A binder for this site on a peptidase inhibitor family I36 protein from Pseudonocardiaceae faced a mixed chemical problem. Exposed aromatic rings offered surface to bury, but they lay among charged and polar groups that would need new partners once water was displaced. All structures and outcomes described here were computed, not measured.

Target sequence: MLSIKKFGAVVAATAMSVGLLTVPASAEASKACRNIGNGDLCVEVVKFYSIAKVSYRKTAGAPYTGELVLWDRFGWQRANSTATWYVGSYYSQEFHTDFMHTCITAGIHEPPAGDNIWGGKLCF

Starting minibinder of 85 residues: LLKYMKQLYNIKQEFIENLDDLLEKYSPKEIEKMLKEKIEEKVKEVSDISKEEKEELKKVGKYQRKAFKVYLKRYLKFKKKQENN

Here is the predicted structure of the unmutated complex.
Amino acid sequence: MLSIKKFGAVVAATAMSVGLLTVPASAEASKACRNIGNGDLCVEVVKFYSIAKVSYRKTAGAPYTGELVLWDRFGWQRANSTATWYVGSYYSQEFHTDFMHTCITAGIHEPPAGDNIWGGKLCF
Amino acid sequence: LLKYMKQLYNIKQEFIENLDDLLEKYSPKEIEKMLKEKIEEKVKEVSDISKEEKEELKKVGKYQRKAFKVYLKRYLKFKKKQENN
Repeated sequence: MLSIKKFGAVVAATAMSVGLLTVPASAEASKACRNIGNGDLCVEVVKFYSIAKVSYRKTAGAPYTGELVLWDRFGWQRANSTATWYVGSYYSQEFHTDFMHTCITAGIHEPPAGDNIWGGKLCF
Repeated sequence: LLKYMKQLYNIKQEFIENLDDLLEKYSPKEIEKMLKEKIEEKVKEVSDISKEEKEELKKVGKYQRKAFKVYLKRYLKFKKKQENN
């Protein structure tokens, strides 16, 4: 019987109340992650809030210092601050962005002039 | 509530879609003010949702304005680069 479906959906939606925002389940959230070796680099979108959240959770490896970025149609947006991850660390950055027929990709930029490491990708 | 959130999002998207036309007539600051006024007017019209839902709708309006401000800065930078090429 489907009454369990509603309870299960509520639990899943609660688990997806994500990025510390109280978001209605129907606010069109999407998330894509990529394991980049030493951690999970994700982008999550809540469309009608026009926010993309980029996050990195480090699960292995030596300490890492970098800047969260979002790749979009104009190139990339930068957090303009660095973070240092140790195993178990989690940091995120919200970017205000548009979703018009484009893809967005999570990234980390290594200072001072290192390459970008690309994570999860969402297309609209 | 979702219906109204979508409407605010769509207002911002219309400004983006018509941005070249708007920039022919108005400064960036004027365009941001026009968006603010249109969003605030729409929120004011809404009367069939709870107080808590109306506060959330106001937050969504602020997010649309922030997203537009970021878009506008980057769009103008992109256009300036094209003119120099």

The binder met the site with helices 1 and 3. Each mutant was made from, and compared with, the best design so far.

The first mutant was Y9F/F78P. The binder's Tyr9 (helix 1) had rested against target Lys47 and Phe48, and its Phe78 (helix 3) against target Phe74. The binder ended up with far worse predicted binding, and no reliable pose emerged. Proline probably disrupted helix 3, although losing the tyrosine hydroxyl may also have mattered.

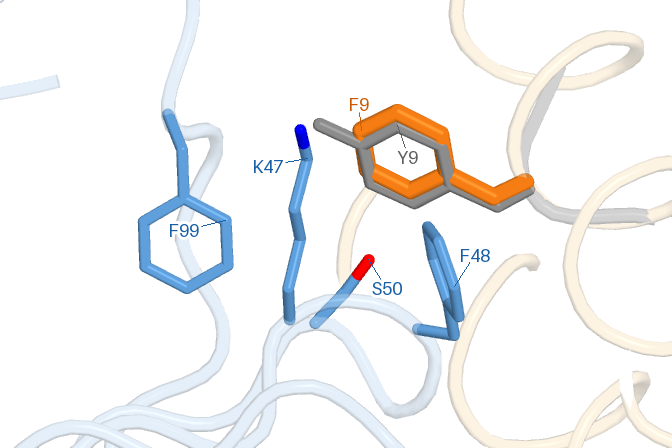
Y9F near target Lys47 and Phe48, with the old side chain gray, the new one orange and target residues blue. Only one of the repeated predictions is pictured each time, with dashes for its possible hydrogen bonds; the text goes by what most predictions agree on, which may be fewer bonds.

V70I/R74A altered helix 3. Binder Val70 had grazed target Gln77 and His96, while binder Arg74 formed a salt bridge with target Asp72, hydrogen-bonded to the backbone of target Phe74, and lay against that residue and Gln77. The pair rendered the binder far less sticky in the prediction, with no dependable placement. Alanine presumably could not replace arginine's charge or reach.

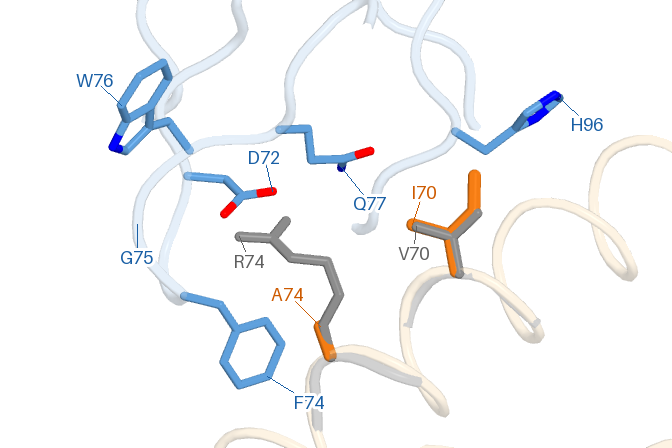
V70I/R74A near target Asp72, Phe74, Gln77 and His96.

V70E/R74Q replaced the same lightly touching valine and salt-bridging arginine with polar residues. The predicted hold on the target was far weaker, again without a credible pose. Glutamine can donate hydrogen bonds but lacks a positive charge, which suggested that the salt bridge mattered, though the new glutamate could share the blame.

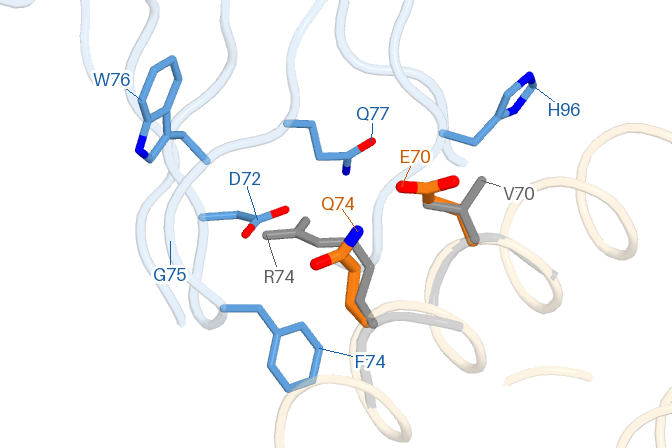
V70E/R74Q near target Asp72, Phe74, Gln77 and His96.

K6E/I16L changed helix 1, where Lys6 had touched target Phe48 and Ile16 target Asp98. Upon these mutations, the complex was predicted to form more readily, and both were carried forward. The new residues kept the same partners, while binder Arg74 lost its backbone hydrogen bond, so the contacts did not explain the gain.

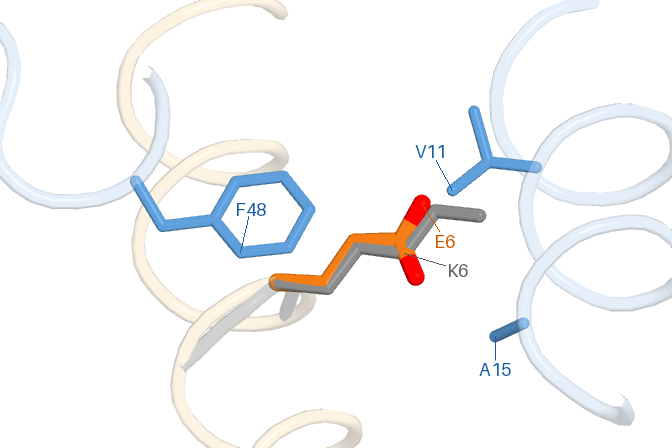
K6E with target Val11, Ala15 and Phe48.

E53Q/K59R involved helix 3, where Glu53 had no lasting target contact and Lys59 leaned on target Tyr49. The modeled complex suggested little change in binding, and the pair was not kept. Neither new residue engaged the target steadily, so the lysine's contact seemed dispensable.

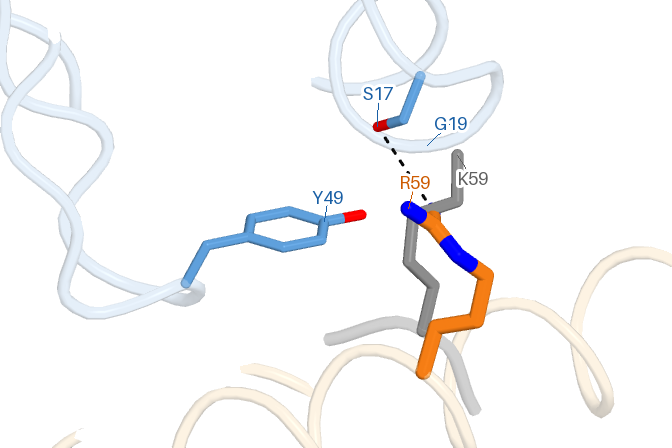
K59R with target Ser17, Gly19 and Tyr49.

L1A/K59R combined that same lysine replacement with a change at the binder's N-terminus, where Leu1 had no stable partner. Predicted binding ended up better, making this the best design so far. The pose shifted: binder Ala1 met target Leu20, binder Leu2 reached target Val23, and binder Arg59 made no persistent contact. The preceding mutant pointed toward L1A as the cause, though neither mutation was tested alone.

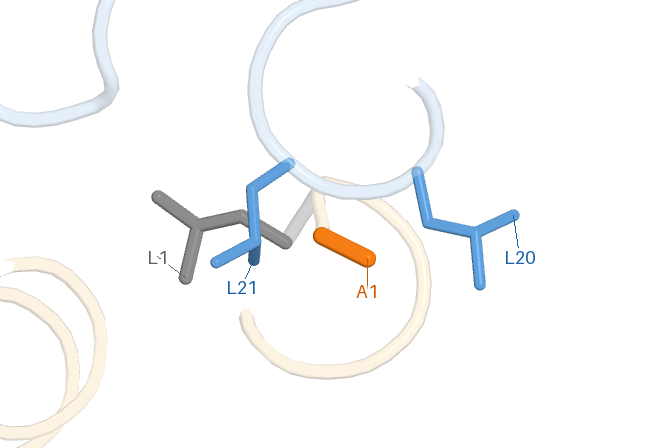
L1A beside target Leu20 and Leu21.

L2A/K12L returned to helix 1. Leu2 had nestled against target Val23 and Ala27, while binder Lys12 hydrogen-bonded to target Ser50 and paired with target Asp98. These changes made the modeled binder far less sticky and left its position uncertain. Leucine could make neither polar interaction and alanine offered less nonpolar surface, so either loss might have been responsible.

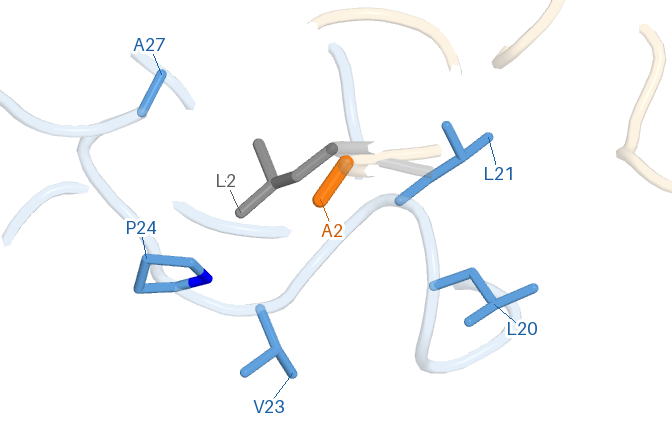
L2A near target Val23, Pro24 and Ala27.

M5P/E17M also lay in helix 1, where Met5 had covered target Phe48 and Tyr49, and Glu17 only skimmed target Met100. In this mutant the computed hold was weaker. Binder Pro5 scarcely reached Phe48, and binder Met17 engaged Met100 no better than glutamate had. Lost packing and proline's strain on the helix were plausible causes.

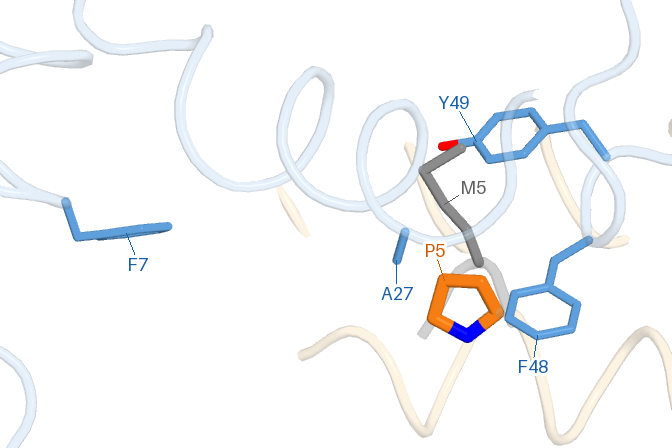
M5P near target Phe48 and Tyr49.

L16V/Y63K replaced binder Leu16, which had touched target Asp98, and Tyr63 of helix 3, which spanned target Tyr49, Ile51 and His96. The complex was expected to form far less readily. In a shifted pose, binder Lys63 retained only Tyr49, and binder Val16 brushed target Arg73. Binder Tyr71 gained a hydrogen bond to Arg73, while binder Leu2 left target Val23. A flexible lysine was probably a poor substitute for a broad ring.

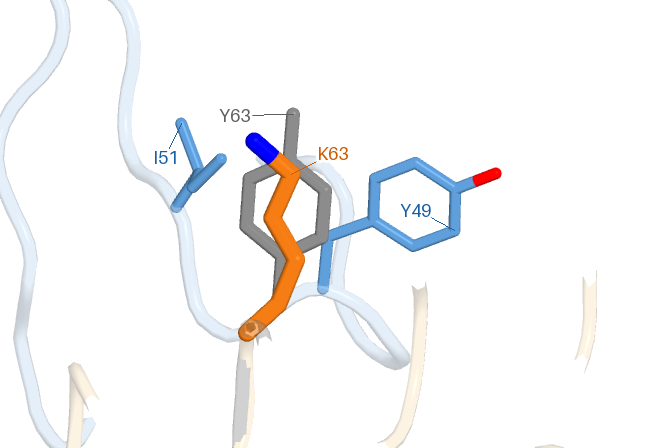
Y63K beside target Tyr49 and Ile51.

L57F/Y71W enlarged two helix 3 residues: Leu57, without a regular target partner, and Tyr71, seated against target Phe74 and Asp98. The model suggested much looser binding. Binder Trp71 kept both partners and Phe57 found none, though binder Leu2 lost target Val23. These contacts hardly explained so large a drop; the bulkier rings may have fitted poorly.

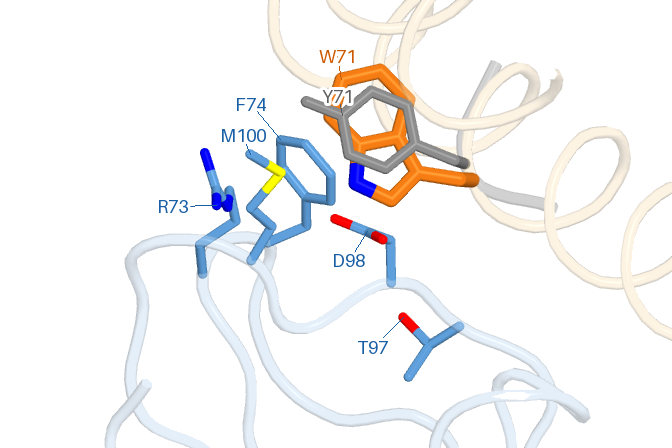
Y71W among target Arg73, Phe74 and Asp98.

R59Q/Y75Q put glutamines in helix 3, where Arg59 had no consistent contact and Tyr75 lay against target Phe74. The binder ended up binding far worse in the calculation. Its Gln75 still touched Phe74, and its Gln59 remained unengaged. Perhaps an amide covered the target's ring less effectively than another aromatic ring had.

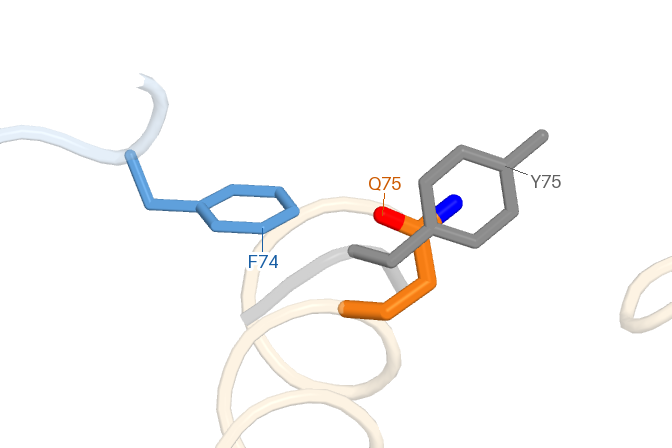
Y75Q beside target Phe74.

K54R/Q64N also changed helix 3. Lys54 had no sustained target contact, whereas Gln64 hydrogen-bonded to target Ser50 and the backbone of target Phe48. The pair rendered the binder stickier in the model and was carried forward. Binder Asn64 preserved those hydrogen bonds, binder Leu16 gained target Met100, and binder Leu2 lost target Val23. The shorter amide may have seated the helix more closely, though K54R could have contributed.

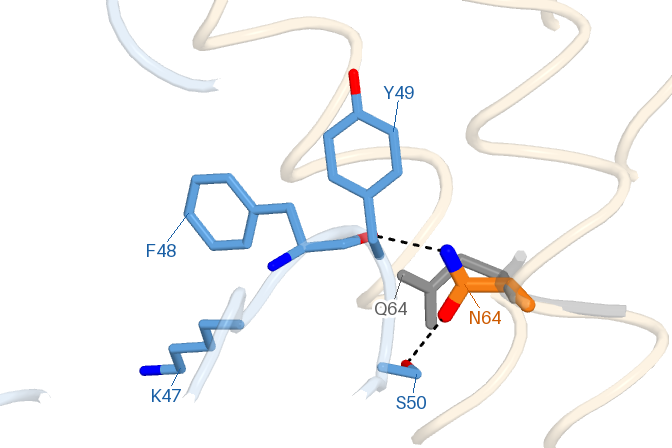
Q64N near target Phe48, Tyr49 and Ser50.

E6V/R74H replaced binder Glu6, which had rested on target Phe48, and binder Arg74, still paired with target Asp72 and touching target Phe74 and Gln77. The predicted hold was far weaker, with no trustworthy pose. Histidine is shorter and mostly neutral, so a lost salt bridge fitted every Arg74 replacement, although each had come with another mutation.

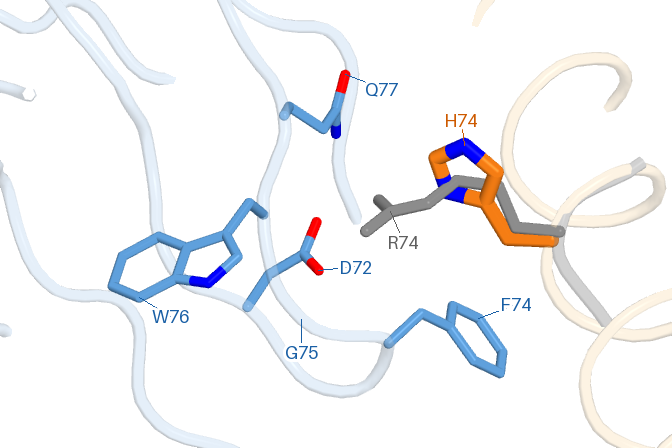
R74H near target Asp72, Phe74 and Gln77.

Y9S/E17D shortened two helix 1 residues: Tyr9, lying across target Lys47 and Phe48, and Glu17, just reaching target Met100. The modeled complex formed far less readily. Binder Ser9 kept only Phe48, and binder Asp17 had no lasting partner. Other contacts rearranged, with binder Lys12 and Leu16 engaging target Asp98 and binder Val70 leaving target His96. Serine probably buried too little surface to replace the ring.

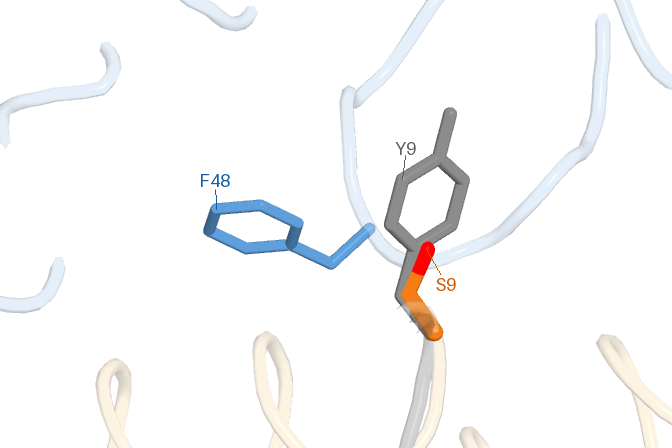
Y9S beside target Phe48.

E6Y/A67T enlarged binder Glu6, on target Phe48, and Ala67 of helix 3, which had lightly touched target Ser50, His96 and Thr97. Modeling suggested far looser binding and yielded no convincing arrangement. Branched threonine may have crowded a tight space, but its effect could not be separated from tyrosine's.

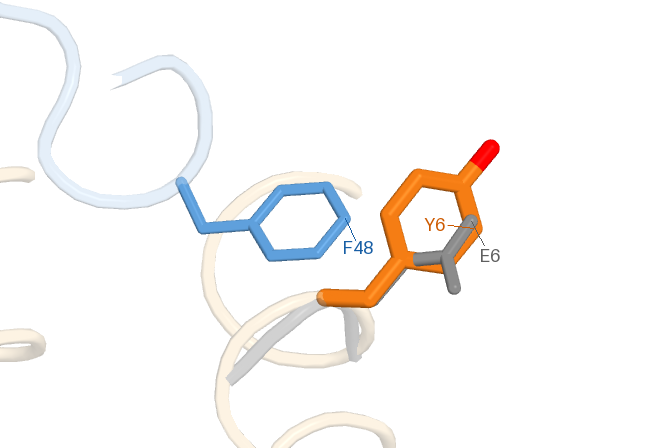
E6Y beside target Phe48.

E6K/E56K reversed two binder charges. Glu6 had contacted target Phe48, and Glu56 of helix 3 had hydrogen-bonded to target Tyr49. Predicted binding ended up far worse. The pose moved, neither lysine held a steady contact, and binder Leu16 lost target Met100, although binder Lys12 gained a salt bridge to target Asp98. Losing the acceptor for Tyr49's hydroxyl, or adding so much positive charge, might have accounted for the decline.

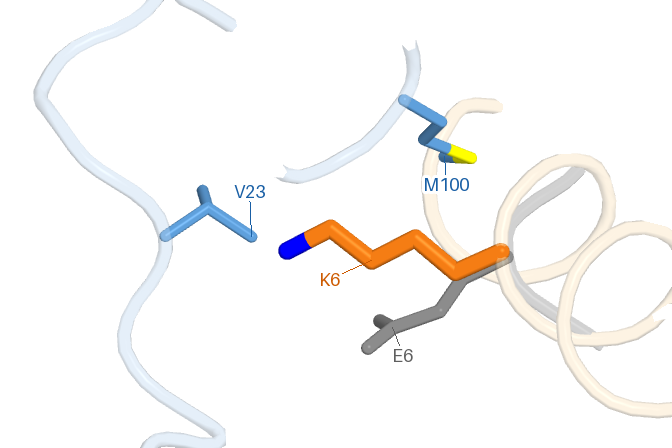
E6K with target Val23 and Met100.

The best design overall carried L1A/K6E/I16L/K54R/K59R/Q64N. It was predicted to bind far better than the starting design, with a confidently modeled interface.

Final sequence: ALKYMEQLYNIKQEFLENLDDLLEKYSPKEIEKMLKEKIEEKVKEVSDISKEEREELKRVGKYNRKAFKVYLKRYLKFKKKQENN

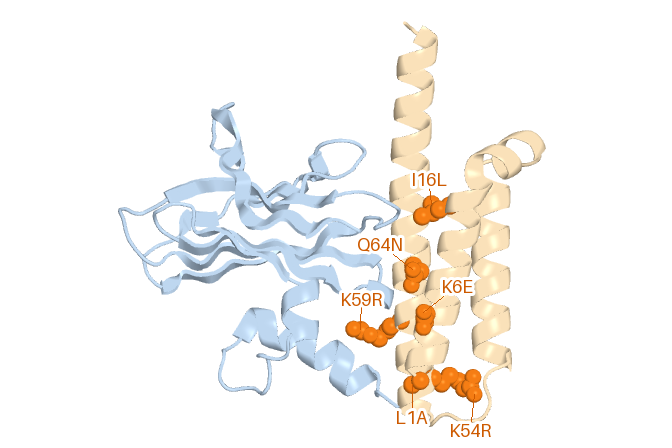
The final complex, with the target pale blue, the binder pale orange and side chains that differ from the start as orange spheres.

The predictions favored a binder that covered both of the target's aromatic patches. Around target Phe48 and Tyr49, that meant nonpolar side chains at binder positions 2, 5 and 60 and tyrosines at 9 and 63. Around target Phe74, it meant the rings of binder Tyr71, Tyr75 and Phe78. Elsewhere, binder Leu16 covered target Met100, and binder Lys66 and Val70 met target His96.

The favored polar residues on the binder were Arg74 for target Asp72, Glu56 for target Tyr49, Lys12 and a short amide at 64 for target Ser50, and Glu6 beside target Phe48. Because mutations came in pairs, these individual preferences remained inferences. On that evidence, the predictions favored avoiding prolines in the contacting helices, replacement of Arg74, polar substitutes for the interface rings, lysines at both 6 and 56, and extra bulk at 67 or 71.